The target is an ArsC family transcriptional regulator from Gammaproteobacteria.

Target sequence: MLTVYGIANCDTIKKTKKWLESNSIDFTFHDYKKLGCDAALAAQFVNQFPPDKLINKRGTTWRKLSEEEQQNLDPKSALALIQRETSIIKRPIIHSGDQWLIGYDEGALARLNNP

Starting minibinder sequence: SELDKGLTPGERKQRRKRMREYLKKNAKRFIAELQEEIKANKAKLKAGEGKKSFSSYTRWRIKVLIVLAEVPIEQLRKL

The two are predicted to dock like this:
Amino acid sequence: MLTVYGIANCDTIKKTKKWLESNSIDFTFHDYKKLGCDAALAAQFVNQFPPDKLINKRGTTWRKLSEEEQQNLDPKSALALIQRETSIIKRPIIHSGDQWLIGYDEGALARLNNP
Amino acid sequence: SELDKGLTPGERKQRRKRMREYLKKNAKRFIAELQEEIKANKAKLKAGEGKKSFSSYTRWRIKVLIVLAEVPIEQLRKL
């Protein structure tokens, strides 16, 4: 089972879904606006991705954080942050079996479908 | 999940109930085991302070392991 995590009204998510659909790949979409990102899911993300890959530091959500929060980011604070502010999570995150991907990459997606 | 494969809705409900009862019965033991893991990893962080052989990546991974143990403790306490 392949799961795509993100926000439905995001161009990269729409692109990911279209690619999977045009290749007849079944998937579940986890919409953060509907389902959030609970502690268990956030822990998996923090385990799989270093903060530079996981957290969007180029957007307004990051810039609104205090200087202390930005400078003292560690696994516990990252876990809390992505649960509280799911918009800061880089999109998409894709999970299939034991494999995790982050970002839109057609080559990587194709390799997941060829297990 | 594979555990639900071939079960009726009622059988799935009963299996989930038995699993929750098992976890609730054993929660104190599981929490204690997880707390010992946290204690050991916190001791590793303390022991590595100031040492050059203790990389920032290693520190990050140990902190992740602590978080990965804290989450199930919170879940078990809600049972």
């Amino acid at each position: 089972m392949l799961t795509v995590y993100g926000i439905a009204n995001c161009d990269t998510i729409k692109k990911t879904k279209k690619w999977l659909e045009s290749n007849s790949i079944d998937f579940t979409f986890h919409d953060y606006k509907k389902l959030g990102c609970d502690a268990a899911l956030a822990a998996q993300f923090v385990n799989q991705f270093p903060p530079d890959k996981l957290i969007n530091k180029r957007g307004t959500t990051w810039r609104k954080l205090s200087e202390e929060e930005q400078q003292n980011l560690d696994p516990k604070s990252a876990l809390a942050l992505i649960q509280r502010e799911t918009s800061i999570i880089k999109r998409p995150i894709i999970h299939s079996g034991d494999q995790w991907l982050i970002g839109y990459d057609e080559g990587a997606l194709a390799r997941l479908n060829n297990p | 999940s594979e555990l639900d494969k071939g079960l009726t809705p009622g059988e799935r409900k009963q299996r989930r109930k038995r699993m929750r009862e098992y976890l609730k019965k054993n929660a104190k033991r599981f929490i204690a085991e997880l707390q010992e893991e946290i204690k050991a990893n916190k001791a590793k962080l303390k022991a590595g302070e100031g040492k050059k052989s203790f990389s920032s990546y290693t520190r990050w991974r140990i902190k992740v392991l602590i978080v990965l143990a804290e989450v199930p403790i919170e879940q078990l306490r809600k049972l």

All structures and effects on binding described here are computed, not measured.

The first trial is W60Y, in the binder's second helix, where the tryptophan rests against target P51, D74 and P75. According to the structural model, W60Y decreases binding, and the starting design remains the running best. The variant cannot be placed reliably on the target, perhaps because tyrosine's smaller ring covers too little of this proline-rich patch.

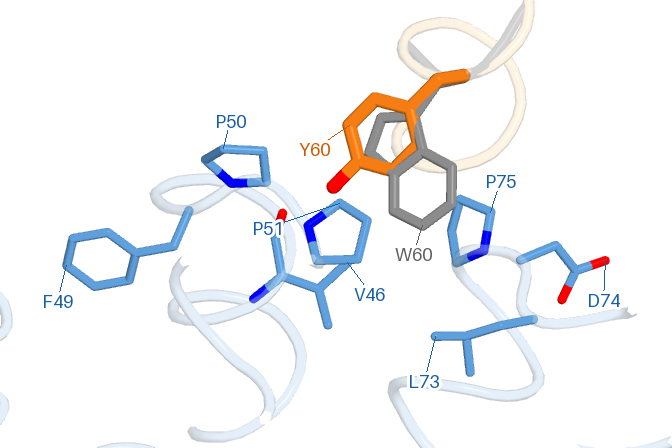
W60Y overlaid on the earlier pose near target P51, D74 and P75, with the old side chain gray, the new one orange and target residues blue. The close-ups each come from a single predicted structure, whose polar contacts are dashed; the description keeps to bonds found in a majority of the models.

K63E reverses the charge of a binder lysine that lies against target P75. In a word, the prediction is worse. No dependable binding mode emerges; a plausible cause is repulsion between the glutamate and nearby target D74.

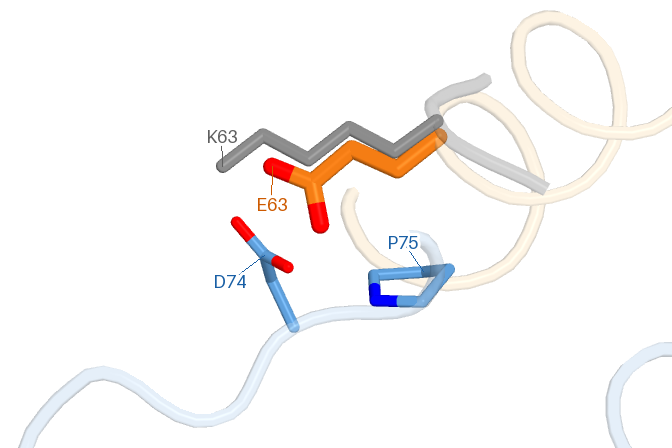
K63E beside target D74 and P75.

R61L/V64A changes two binder residues: R61 hydrogen-bonds to target N47, including its backbone, and V64 sits against target N47 and P75. The pair leaves the design a weaker predicted binder, with no settled position on the target. Leucine's side chain cannot hydrogen-bond and alanine fills less space, so either could be responsible.

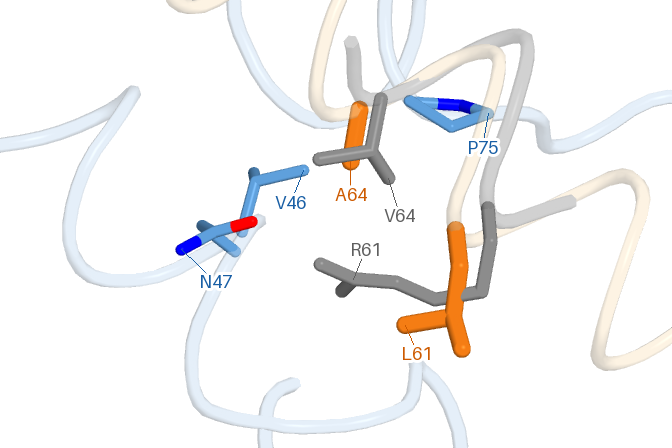
R61L/V64A with target V46, N47 and P75.

E70Q neutralizes a binder glutamate that only grazes target K76. With this substitution, modelled binding suffers. The complex becomes uncertain, suggesting that attraction between the opposite charges may matter even with little direct contact.

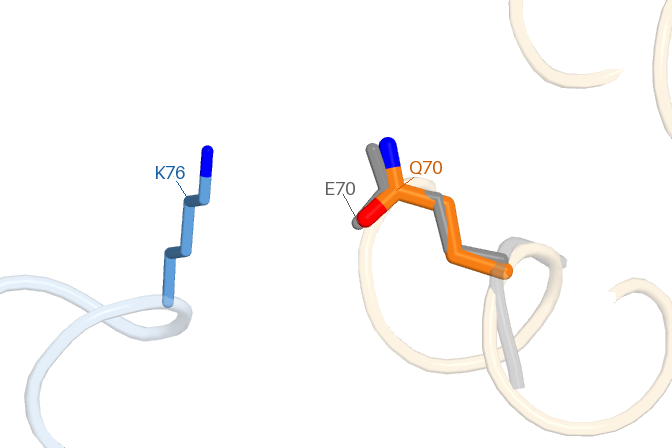
E70Q beside target K76.

L68Y puts an aromatic ring where the binder's leucine meets target A43 and N47. Checked in silico, it looks like a downgrade. The model finds no convincing fit, possibly because tyrosine is too long and rigid to lie against the target helix here.

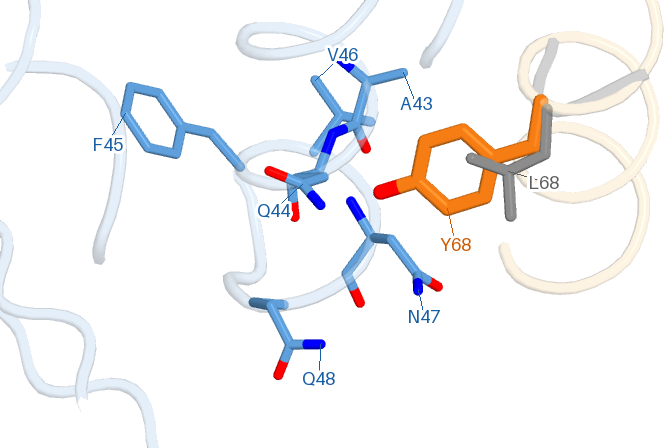
L68Y overlaid on the earlier pose, with target A43 through Q48.

R61T replaces just the binder arginine that hydrogen-bonds to target N47. The variant is expected to bind worse than the running best. Its placement is unresolved, and threonine, though polar, is probably too short to make the same bonds.

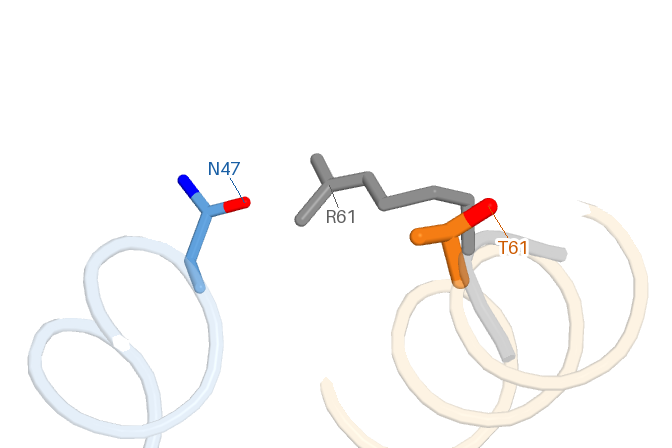
R61T overlaid on the earlier pose, with target N47.

P72R replaces a proline in the binder's second helix that has no consistent contact with the target. According to the model, it increases binding, and the variant becomes the running best. The arginine makes no lasting contact either, but neighboring binder V71 now touches target A43. Removing proline may let this stretch of helix settle more favorably.

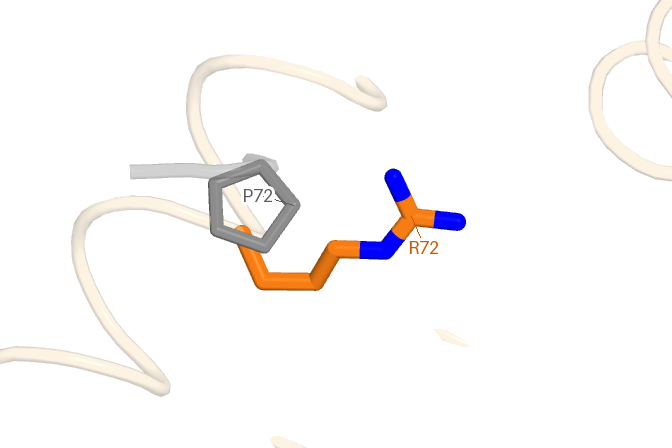
P72R, with no target residue close enough to draw.

K42E/I62T alters one residue in the binder's first helix and one in its second, neither in steady contact with the target. The computed verdict, in a word, is better, and both substitutions are carried forward with P72R. The new side chains also stay off the interface, so contacts do not explain the gain, and neither can be credited alone.

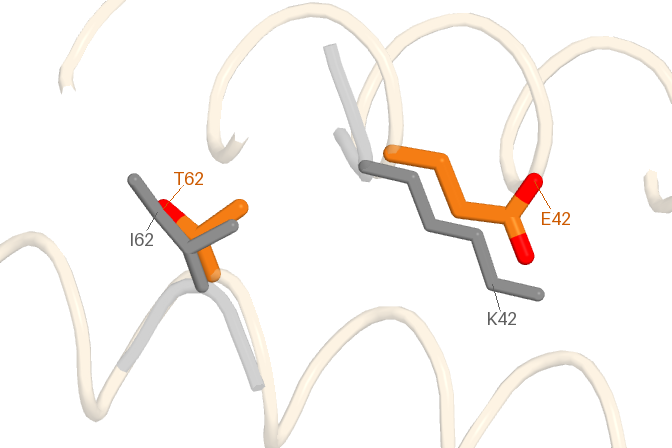
K42E/I62T, with no target residue close enough to draw.

K63Q swaps the binder lysine on target P75 for a neutral amide. It leaves the design a stronger predicted binder and joins the running best. Glutamine keeps that contact, while binder W60 leaves target P75 and picks up target Q48. The shorter side chain may allow the tryptophan a better seat.

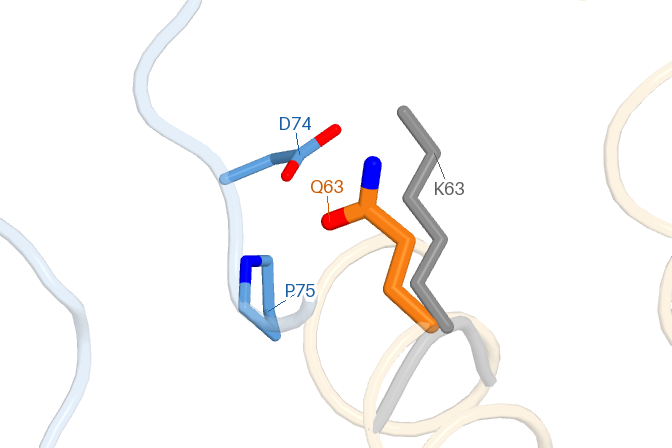
K63Q beside target D74 and P75.

Q63R puts a positive charge back at the same binder position, against target P75. Here, predicted binding suffers badly. Arginine still touches the proline, but binder W60 returns to target P75 and loses target Q48 and F49. This shift of the tryptophan may outweigh any attraction between the arginine and target D74.

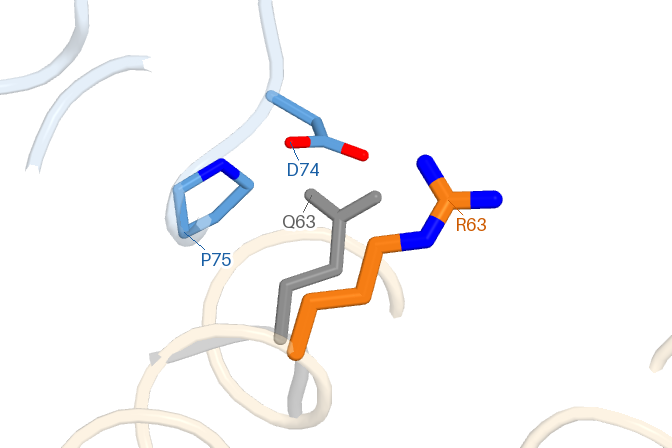
Q63R beside target D74 and P75.

R61S puts a small hydroxyl side chain in place of the binder arginine bonded to target N47. In silico, it looks like a major downgrade. Serine holds no steady contact, and binder W60 slides from target Q48, F49 and P50 to target P51, D74 and P75. The arginine's hydrogen bonds probably help position the whole helix.

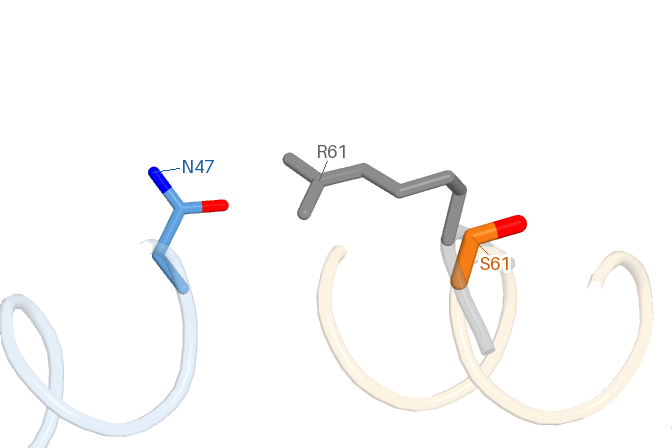
R61S beside target N47.

V67I/E70D enlarges the binder valine nestled against target P75, K76 and L79, and shortens binder E70, which in the running best forms a salt bridge with target K76. The variant is predicted to bind far worse. Isoleucine keeps the valine's partners, but aspartate loses the bridge; binder W60 also lets go of target Q48, and binder V71 of target L79. Aspartate's short reach is a likely cause, though the added bulk of isoleucine could contribute.

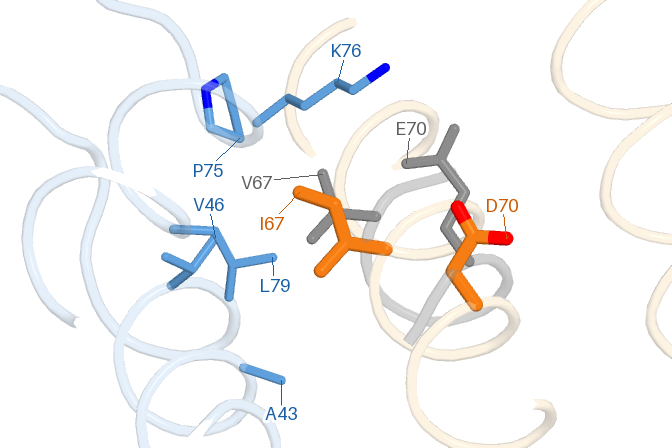
V67I/E70D with target P75, K76 and L79.

W60S/E70K exchanges the binder tryptophan lying on target Q48, F49 and P50 for serine, and reverses the charge paired with target K76. According to the structural model, binding decreases sharply, and no reliable complex forms. Losing the large ring and bringing two lysines together could each be costly, but this trial cannot separate them.

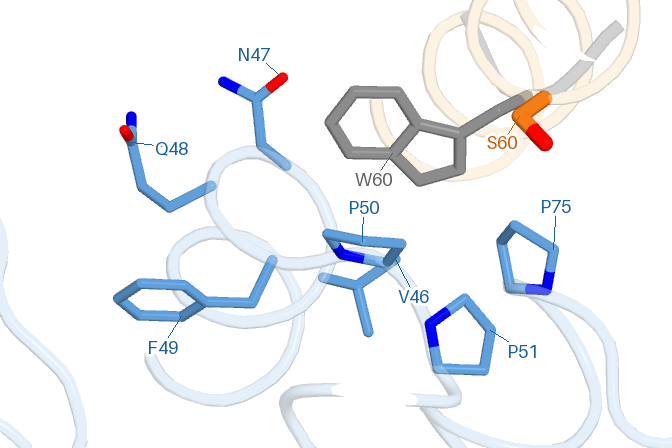
W60S overlaid on the earlier pose, with target Q48, F49 and P50.

V71S introduces a hydroxyl where the binder's valine contacts target A39, A43 and L79. Summed up briefly, the prediction is much worse. Serine only brushes target A39, A40 and A43, the salt bridge to target K76 is lost, and binder W60 moves toward target P51, D74 and P75. Nonpolar packing by the valine seems to anchor this end of the helix.

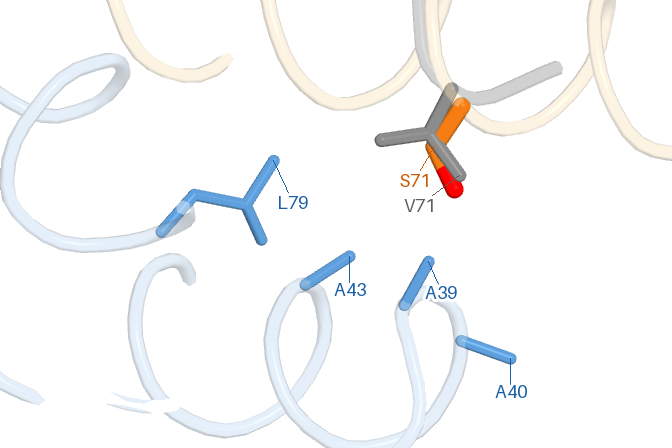
V71S with target A39, A40, A43 and L79.

V67I/E70Y again enlarges the binder valine on target P75, K76 and L79, this time with tyrosine replacing the glutamate that pairs with target K76. It leaves the design a far weaker binder in the model, without a trustworthy bound arrangement. Tyrosine cannot supply the negative charge, which may explain the loss, but V67I is never tried alone and its share is unknown.

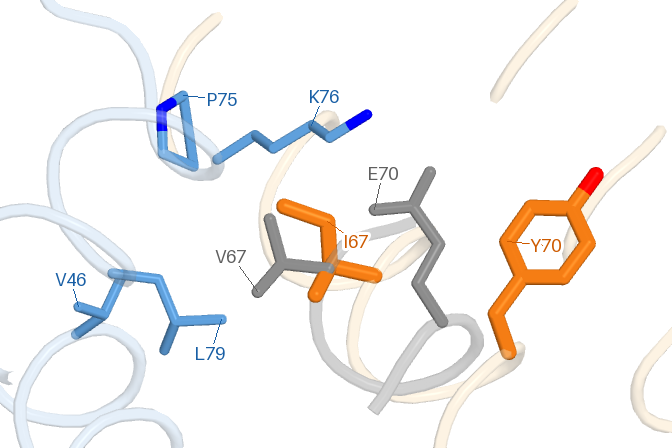
V67I/E70Y with target V46, P75, K76 and L79.

Q63W places a large aromatic side chain where the binder's glutamine touches target P75. On this change, computed binding suffers heavily. The binder has no well-defined placement, possibly because a second tryptophan crowds the space around binder W60 and target P75.

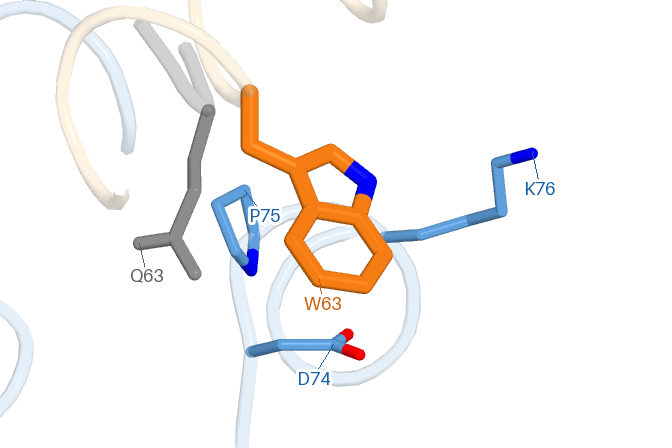
Q63W with target D74, P75 and K76.

R61K/Q63E changes the binder arginine that hydrogen-bonds to target N47 and the glutamine on target P75. Checked computationally, it looks like a steep downgrade. Lysine makes no steady contact, and glutamate stays on the proline but sits near the like charge of target D74. Binder W60 shifts off target Q48 and F49, and the salt bridge to target K76 disappears. Both the missing hydrogen bonds and charge repulsion may contribute.

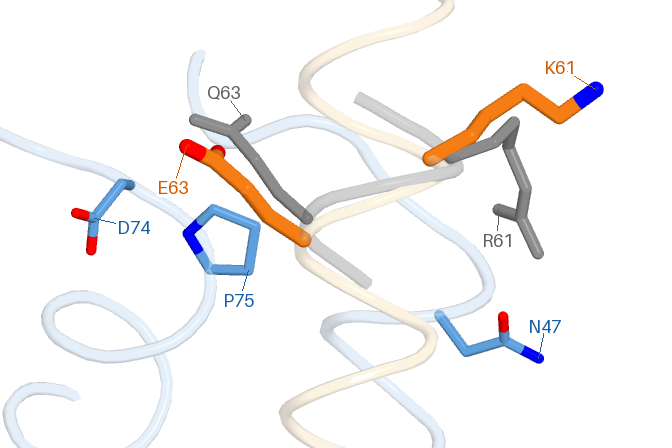
R61K/Q63E with target N47, D74 and P75.

V71D brings a carboxylate to the binder position facing target A39, A43 and L79. This variant is expected to bind much worse. Aspartate fails to hold the patch, binder W60 trades its partners for target V46 and P51, and binder Y57 meets target P50. Burying a charge on this nonpolar surface is probably costly enough to shift the helix.

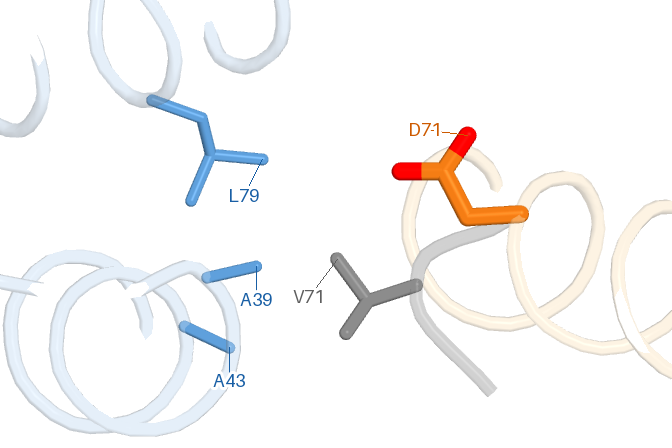
V71D with target A39, A43 and L79.

L68W replaces the binder leucine against target A43 and N47 with tryptophan. According to the model, it greatly decreases binding. No clear docking position is found and, as with tyrosine here, the likely problem is too little room for an aromatic ring.

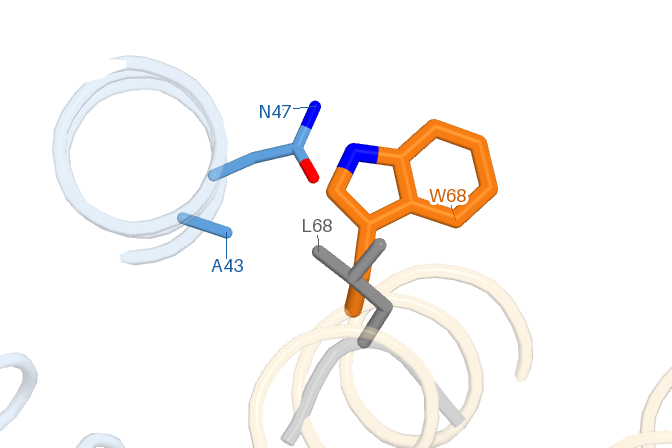
L68W with target A43 and N47.

The best design overall is K42E/I62T/K63Q/P72R, which is predicted to bind far better than the start and has a confidently modelled interface.

Final sequence: SELDKGLTPGERKQRRKRMREYLKKNAKRFIAELQEEIKANEAKLKAGEGKKSFSSYTRWRTQVLIVLAEVRIEQLRKL

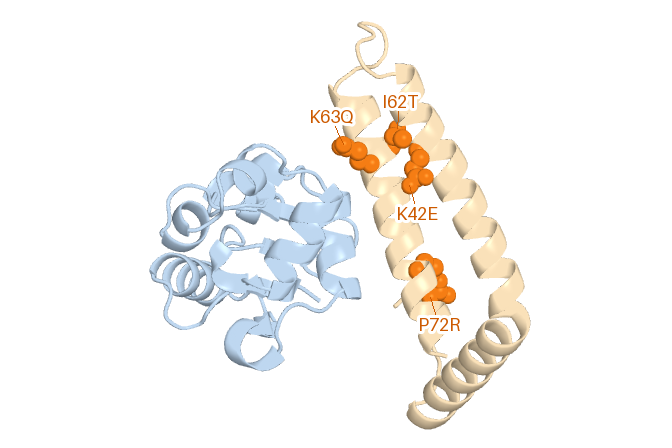
The final complex, with the target pale blue, the binder pale orange and side chains that differ from the start as orange spheres.

The predictions favor a binder that presents one helical face, with closely fitted nonpolar side chains and two polar anchors. Binder position 60 prefers tryptophan, best seated on target Q48, F49 and P50. Compact aliphatic residues fill out the face: binder V64 on target N47 and P75, binder V67 on target P75, K76 and L79, binder L68 on target A43 and N47, and binder V71 on target A39, A43 and L79. The case for valine at 64 and 67 is less firm, since neither is changed alone.

The anchors are binder R61, hydrogen-bonded to target N47, and binder E70, with the charge and reach to pair with target K76. At binder position 63, neutral, medium-sized glutamine does best among the residues tried. Away from the contacts, the predictions favor arginine over proline at 72, and K42E/I62T as a pair.

For predicted binding, the changes to avoid in the binder are a smaller side chain at 60, replacing the arginine at 61, charge or bulk at 63, aromatic rings at 68, shortening or removing the acid at 70, and polar or charged residues at 71.